A tryptophan on a helix of the target, a DUF2623 family protein from Vibrio, lies amid the site considered here, with acidic and basic side chains nearby. A 91-residue minibinder meets this surface with two helices.

Target sequence: MDDAQFELGKKDGYSAGTLVSGLAMSEKPQSYAVGYIAGYASYVASMEHGIKRAAYESGKLAFRYRVPRDIIKAIVLDDILKTTDNATYEWFENGVEAELEDFDKD

Starting binder sequence: MSYRRARRRFVRAIKKIIEEDPEASEEVDDSLSQLFILRFKARKGEATFEELKEALEKIKEKFKDSENELIQELLEEAEILIEAAEEEASQ

This is the structural model for those sequences.
């Protein structure tokens, strides 16, 4: 993990007004993409939708940015969101599959 | 219906309620989370499909008077998914 790229991504993701496209993110190091998801998830978790919505959005972005799911589960769900609720992992998977559905509708 | 198809339909219903009626999504979130915990246990053999069906029936009773079509559709898709999961496991 490149810590500098992770922290830059996290700053950008937390303050994102419009989420970066999968294509634009493909030009970034994976550490930046992981940080971006972590930052955005932290922002969503701070809002009224909370941890469940943050997990769902993390799953969508893991698919969109082609980041391995295990990395996002460990760094975002387990470490940053500190989830101990198995339901949160299912919300994550729901997000992955929801983004897959959007991708397939083209 | 196959489990894979039922799963895709269920996810589609979740996505739809989150996007089209976030307030309704929040009303059902805790009930869905309880169902997901039990489904996770059922996957591991730590709970039965009967327990999962009973949990869904309690959720349907909680929302029986709701006029929100997205909630009712989501609960119907959840029922179809549980039935498909049970059928697959019996193979």
């Amino acid at each position: 993990m490149d810590d500098a790229q992770f922290e830059l991504g996290k700053k950008d993701g937390y303050s994102a007004g419009t989420l970066v496209s999968g294509l634009a993110m493909s030009e970034k190091p994976q550490s930046y993409a992981v940080g971006y998801i972590a930052g955005y998830a932290s922002y969503v978790a701070s809002m009224e939708h909370g941890i469940k919505r943050a997990a769902y959005e993390s799953g969508k972005l893991a698919f969109r940015y082609r980041v391995p799911r295990d990395i996002i589960k460990a760094i975002v769900l387990d470490d940053i969101l500190k989830t101990t609720d198995n339901a949160t992992y299912e919300w994550f998977e729901n997000g992955v599959e929801a983004e897959l559905e959007d991708f397939d509708k083209d | 219906m196959s489990y894979r198809r039922a799963r895709r339909r269920f996810v589609r219903a979740i996505k739809k309620i989150i996007e089209e009626d976030p307030e309704a999504s929040e009303e059902v979130d805790d009930s869905l989370s309880q169902l997901f915990i039990l489904r996770f246990k059922a996957r591991k053999g730590e709970a039965t499909f009967e327990e999962l069906k009973e949990a869904l029936e309690k959720i349907k009773e909680k929302f029986k008077d709701s006029e929100n079509e997205l909630i009712q559709e989501l609960l119907e898709e959840a029922e179809i998914l549980i039935e498909a999961a049970e059928e697959e496991a019996s193979q």

All structures and binding effects here are computed, not measured. Every swap is in the binder, and each mutant is made from and compared with the reference, the best design so far.

The binder's F36 rests against the target's A87, E90 and W91. Does swapping F to Y at position 36 make the association less stable?

Prediction: Yes, it becomes less stable. Y36 keeps those neighbours and adds a hydrogen bond to the target's N94, so the contacts alone do not explain the loss. Burying a hydroxyl may cost more than the bond repays.

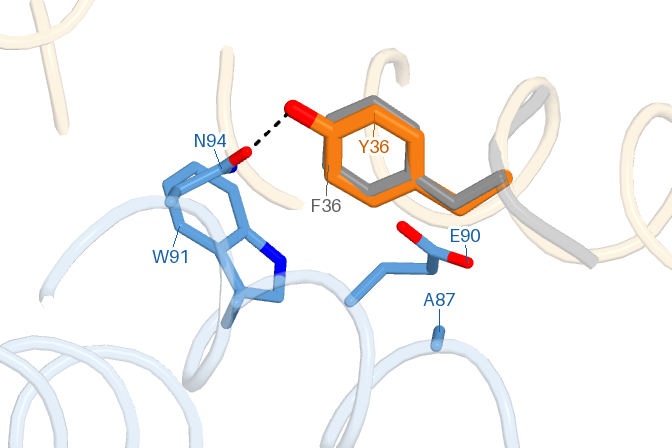
F to Y at position 36, with the old side chain gray, the new one orange, and the target's A87, E90, W91 and N94 blue. Dashes in these pictures mark polar contacts in a single prediction; the discussion ignores those that don't recur across predictions.

The binder's P22 has no lasting target contact, while F40, a turn beyond F36, lies against the target's N86. Following P to Y at position 22, F to N at 36 and F to Y at 40, how does the mutant compare?

Prediction: It binds far worse than the reference and cannot be placed reliably on the target. Losing the ring at 36 is a plausible cause, though no swap is isolated.

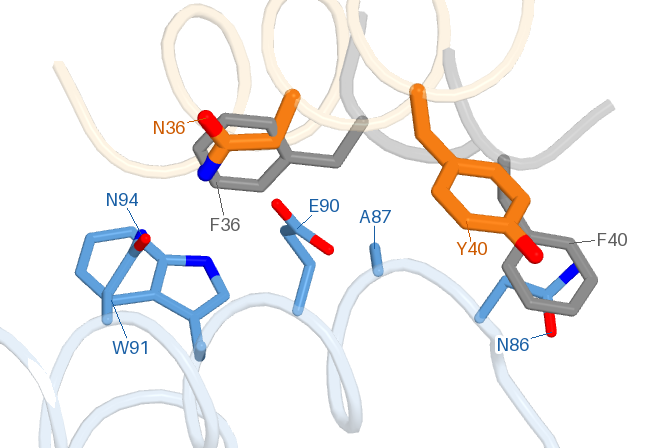
F to N at position 36 and F to Y at 40, near the target's N86, A87, E90 and W91.

The binder's R8 forms salt bridges with the target's E101 and D104, and its R12 also pairs with E101. How do R to Y at position 8, R to K at 12 and F to Q at 40 alter the interaction?

Prediction: It is greatly diminished. Y8 and K12 merely lean on the target's E101. The binder's K15 now pairs with that glutamate and Q40 hydrogen-bonds to the target's E90, but these gains may not make up for the arginine bridges.

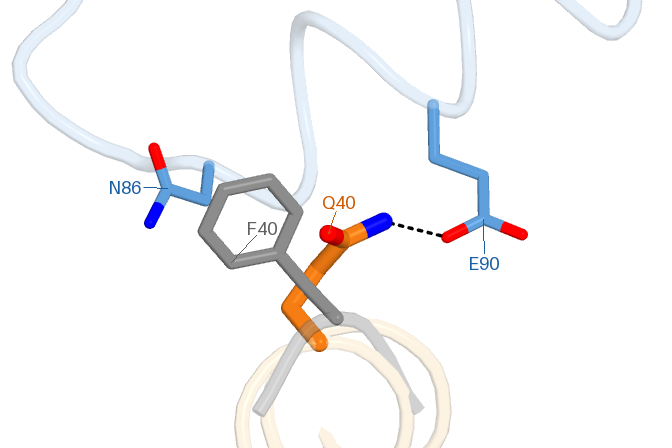
F to Q at position 40, with the target's N86 and E90.

The binder's S33 hydrogen-bonds to the target's tryptophan, W91. Does S to R at position 33 do anything to binding at all?

Prediction: Yes, it weakens it sharply, and no dependable bound arrangement emerges. Arginine probably cannot reproduce serine's close approach to the ring.

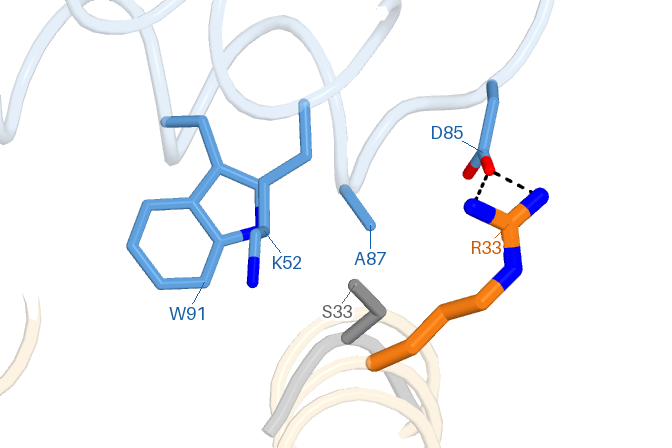
S to R at position 33, among the target's K52, D85, A87 and W91.

The reference still pairs its R12 with the target's E101. Should R to E at position 12 be considered a downgrade?

Prediction: Yes, a large one, and the binder's placement becomes uncertain. Reversing the charge likely turns attraction to E101 into repulsion.

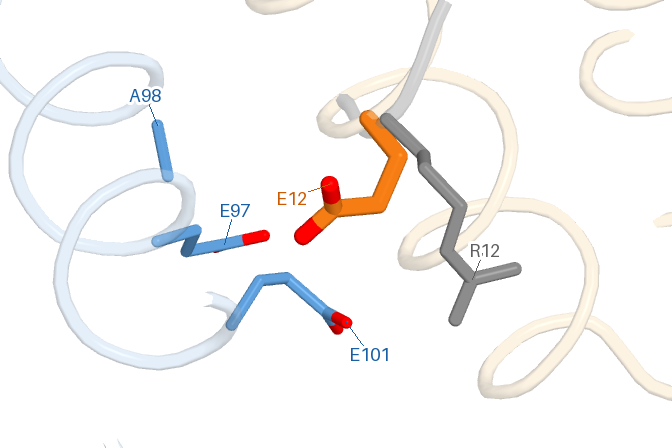
R to E at position 12, laid onto the reference pose beside the target's E97, A98 and E101.

The binder's I18 nestles against the target's R53 and Y56, and I37 against the target's A87. Do I to L at position 18 and I to T at 37 weaken binding?

Prediction: Yes, they do. L18 retains only Y56, and T37 just grazes the target's D85 and A87. The binder's R8 and R39 also lose their bridges to the target's E101 and E90, respectively. Either swap could be loosening the fit.

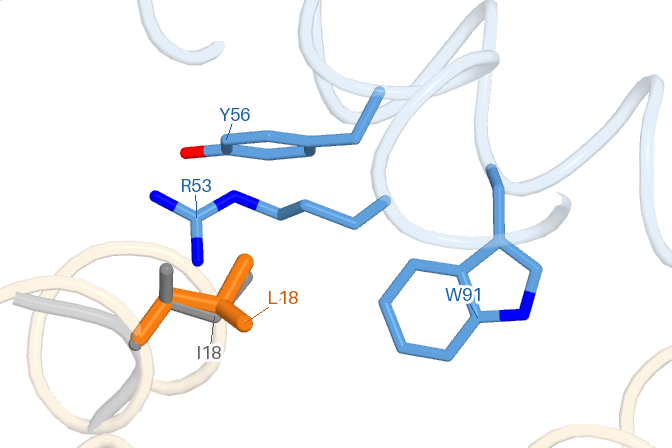
I to L at position 18, with the target's R53, Y56 and W91.

The binder's K15 lies across the target's A98 and forms a salt bridge with its D102. Does K to W at position 15 destabilize the association?

Prediction: Yes, severely, leaving no trustworthy model of the complex. A bulky, neutral ring cannot replace the charge pair, which may account for the drop.

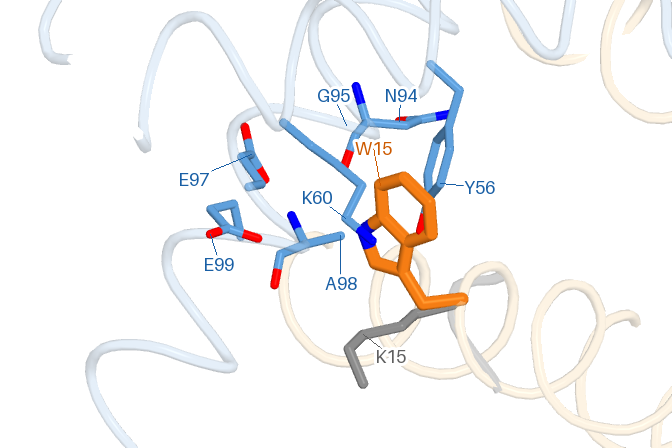
K to W at position 15, laid onto the reference pose near the target's Y56, K60, N94 and A98.

The binder's I18 remains against the target's R53 and Y56. Following I to Y at position 18, how does binding compare?

Prediction: The mutant binds far worse than the reference. Y18 keeps these partners and reaches the target's W91, while the binder's R12 gains packing against the target's E101. The contacts do not explain the loss, though the larger ring may strain a snug fit.

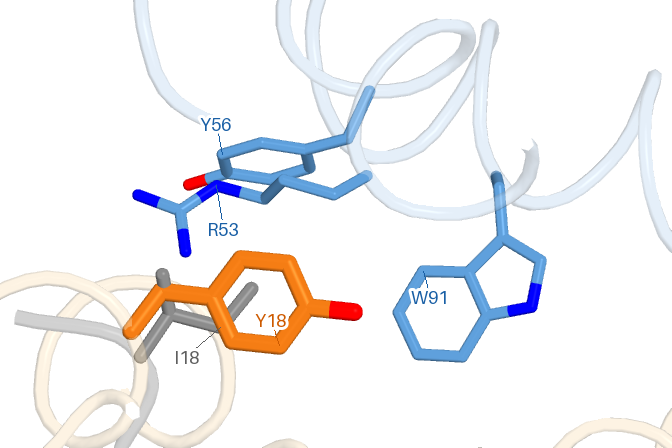
I to Y at position 18, beside the target's R53, Y56 and W91.

The target's W91 receives packing from the binder's L32 and a hydrogen bond from its S33. What do L to N at position 32 and S to N at 33 do to the interaction?

Prediction: It is much diminished, with no clear docking position. The amides may disturb both the greasy contact and the hydrogen-bond geometry, but their shares cannot be separated.

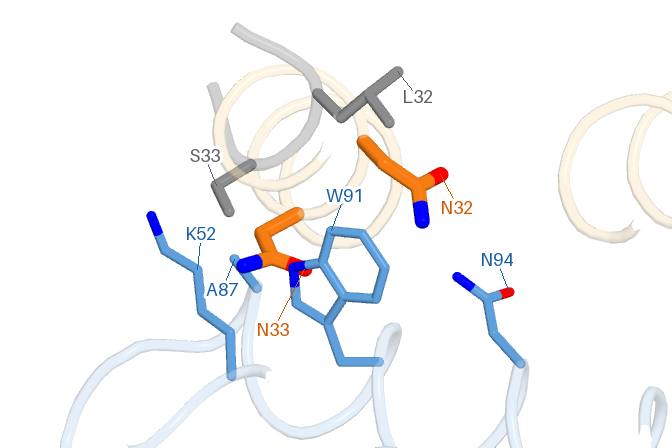
L to N at position 32 and S to N at 33, laid onto the reference pose by the target's K52, A87, W91 and N94.

Alanine is about as small as the binder's S33 but has no hydroxyl to offer the target's W91. Does S to A at position 33 affect binding at all?

Prediction: Yes, it weakens it greatly, and the bound structure is left in doubt. Crowding is unlikely with alanine, so the hydroxyl itself appears to matter.

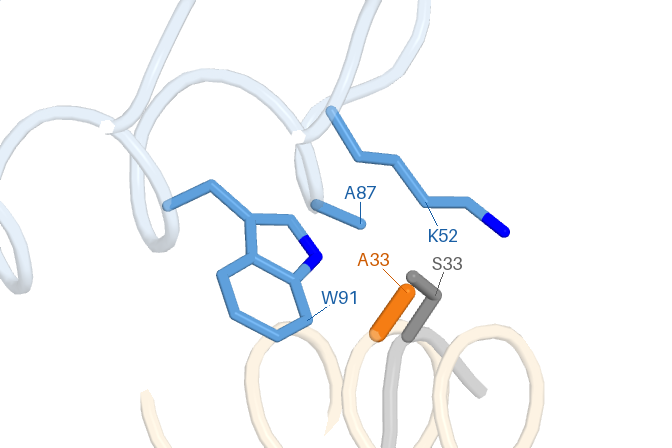
S to A at position 33, laid onto the reference pose with the target's K52, A87 and W91.

The binder's E26 has no consistent partner, and F40 still touches the target's N86. Is the mutant with E to Y at position 26 and F to K at 40 a downgrade?

Prediction: No, an upgrade, and it replaces the starting design as the reference. Y26 settles against the target's H49 and R53, and K40 bridges to the target's E90, although the binder's R8 loses its bridge to the target's E101. The added aromatic packing, the new charge pair or both could be responsible.

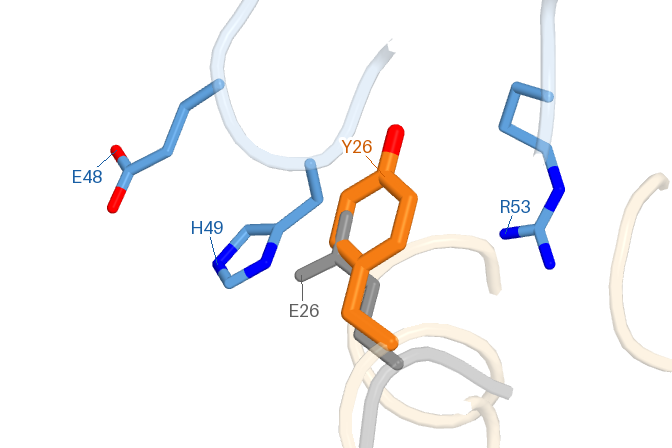
E to Y at position 26, near the target's E48, H49 and R53.

In this reference, R4 makes no regular target contact and E19 only brushes the target's K60. Do R to Q at position 4 and E to R at 19 weaken binding?

Prediction: Yes, considerably. R19 pairs with the target's E97 and Q4 skims its D104 and D106, but the binder sits differently. The new bridge may come at the expense of a better overall fit.

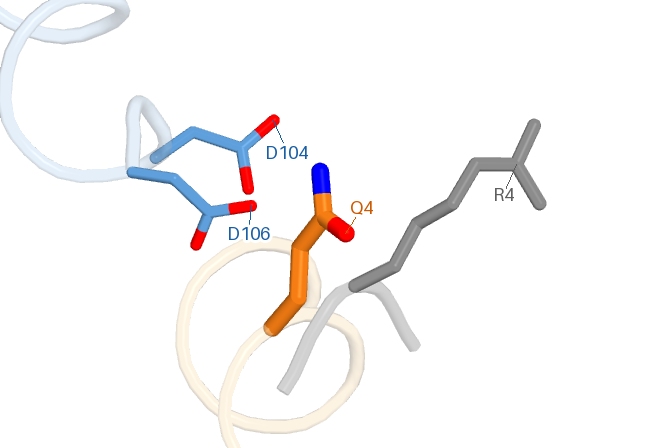
R to Q at position 4 near the target's D104 and D106, with the old binder laid onto the new pose.

The binder's K15 pairs with the target's D102, and I18 contacts the target's R53 and Y56. Do K to Y at position 15 and I to D at 18 make the association less stable?

Prediction: Yes, far less stable, and no convincing complex results. Removing a salt bridge while putting a charge at a hydrophobic contact could hurt in both places.

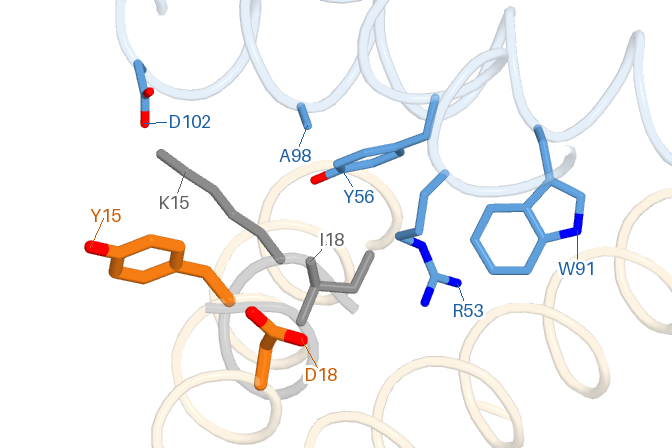
K to Y at position 15 and I to D at 18, laid onto the reference pose by the target's R53, Y56, A98 and D102.

The binder's S33 retains its hydrogen bond to the target's W91. Following S to M at position 33, how does the mutant fare?

Prediction: It binds much worse than the reference and finds no well-defined position. As with arginine and alanine, the likely problem is the loss of a small hydroxyl-bearing side chain.

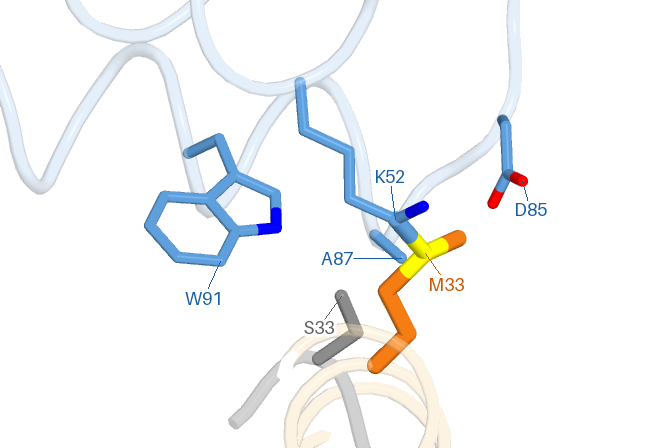
S to M at position 33, with the target's K52, D85, A87 and W91.

The binder's I37 touches the target's A87, K40 pairs with the target's E90, and K44 has no stable partner. How do I to N at position 37, K to I at 40 and K to R at 44 alter the interaction?

Prediction: It is enhanced, and this mutant becomes the reference. N37 stays against A87 while hydrogen-bonding to its backbone and to the target's D85. I40 gives up the bridge to rest on the target's N86, which R44 scarcely reaches. The short amide seems well suited to this polar loop edge, but no single swap can take the credit.

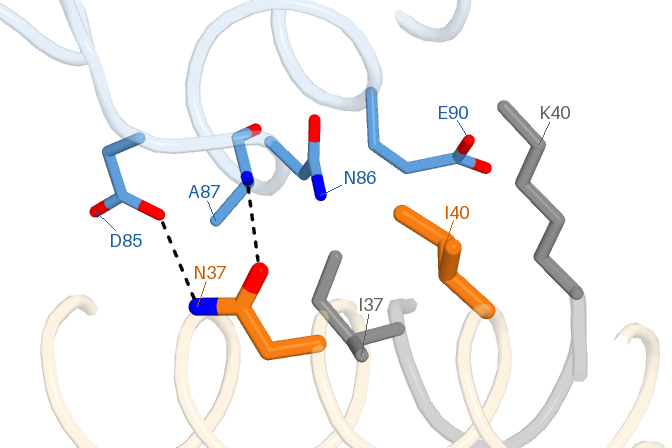
I to N at position 37 and K to I at 40, beside the target's D85, N86, A87 and E90.

The binder's K15 meets the target's A98 and D102, I18 the target's R53 and Y56, and N37 the target's D85 and A87. Do K to R at position 15, I to Q at 18 and N to K at 37 change binding at all?

Prediction: Yes, they weaken it drastically, and the new contacts cannot be read with confidence. Position 15 keeps its charge, but altered shape there, added polarity at 18 or lost hydrogen bonds at 37 could each contribute.

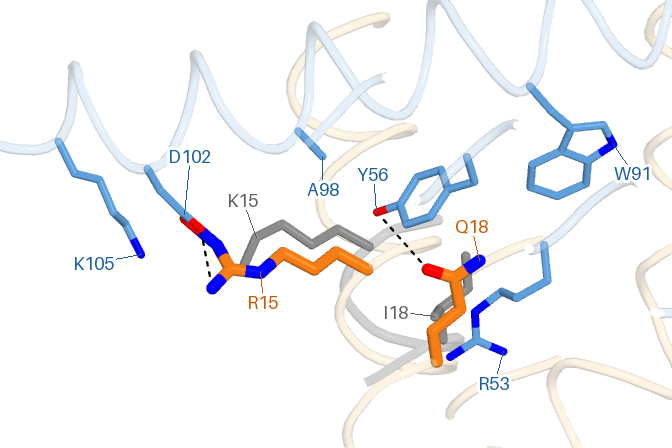
K to R at position 15 and I to Q at 18, near the target's R53, Y56, A98 and D102.

The binder's I14 makes only glancing contact with the target's Y56, W91 and N94. Should I to Q at position 14 count as a downgrade?

Prediction: No, an upgrade, and the swap is kept. Q14 hydrogen-bonds to N94, probably putting an underused position to work. The binder's V11 shifts its packing from the target's A98 to N94, and the binder's S33 takes over from its D29 against the target's K52.

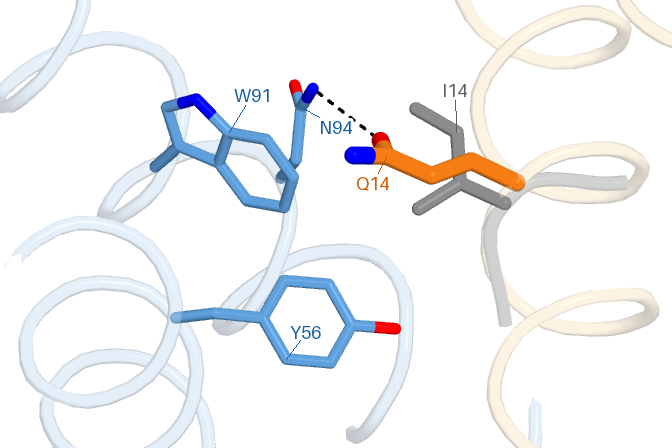
I to Q at position 14, with the target's Y56, W91 and N94.

This mutant is the best design overall and is predicted to bind far better than the start, with a confidently modelled interface. It carries I to Q at position 14, E to Y at 26, I to N at 37, F to I at 40 (by way of K) and K to R at 44.

Final binder sequence: MSYRRARRRFVRAQKKIIEEDPEASYEVDDSLSQLFNLRIKARRGEATFEELKEALEKIKEKFKDSENELIQELLEEAEILIEAAEEEASQ

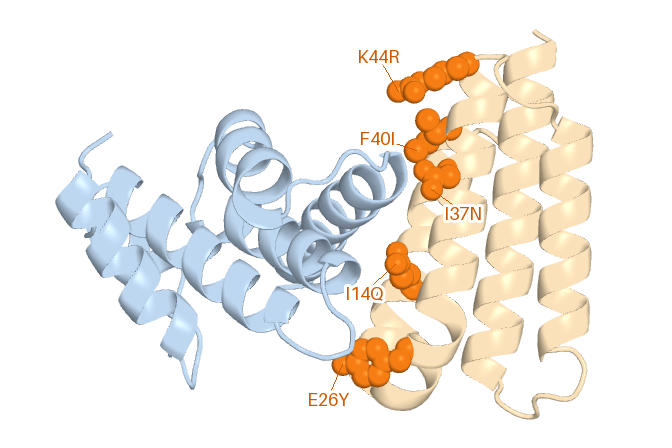
The final complex, with the target pale blue, the binder pale orange, and side chains that differ from the start as orange spheres.

The predictions favor a binder that surrounds the target's W91 with a serine hydroxyl at 33, phenylalanine at 36 and, on less direct evidence, leucine at 32. They also favor isoleucine at 18 against the target's R53 and Y56. Charges are best kept complementary: the binder's R7, R12, K15 and R39 face the target's acidic E90, E97, E101 and D102, while the binder's D29 and D30 pair with the target's R53 and K52.

Around this core, glutamine at 14 is favored as a partner for the target's N94. An aromatic ring at 26 by the target's H49 and R53 and a short amide at 37 by its D85 also look useful, though each improves the prediction only alongside other swaps. Position 40 appears to accept lysine or isoleucine. The predictions discourage replacing the binder's S33, removing positive charge at 12 or 15, and putting tyrosine at 18 or 36, even though it adds contacts there.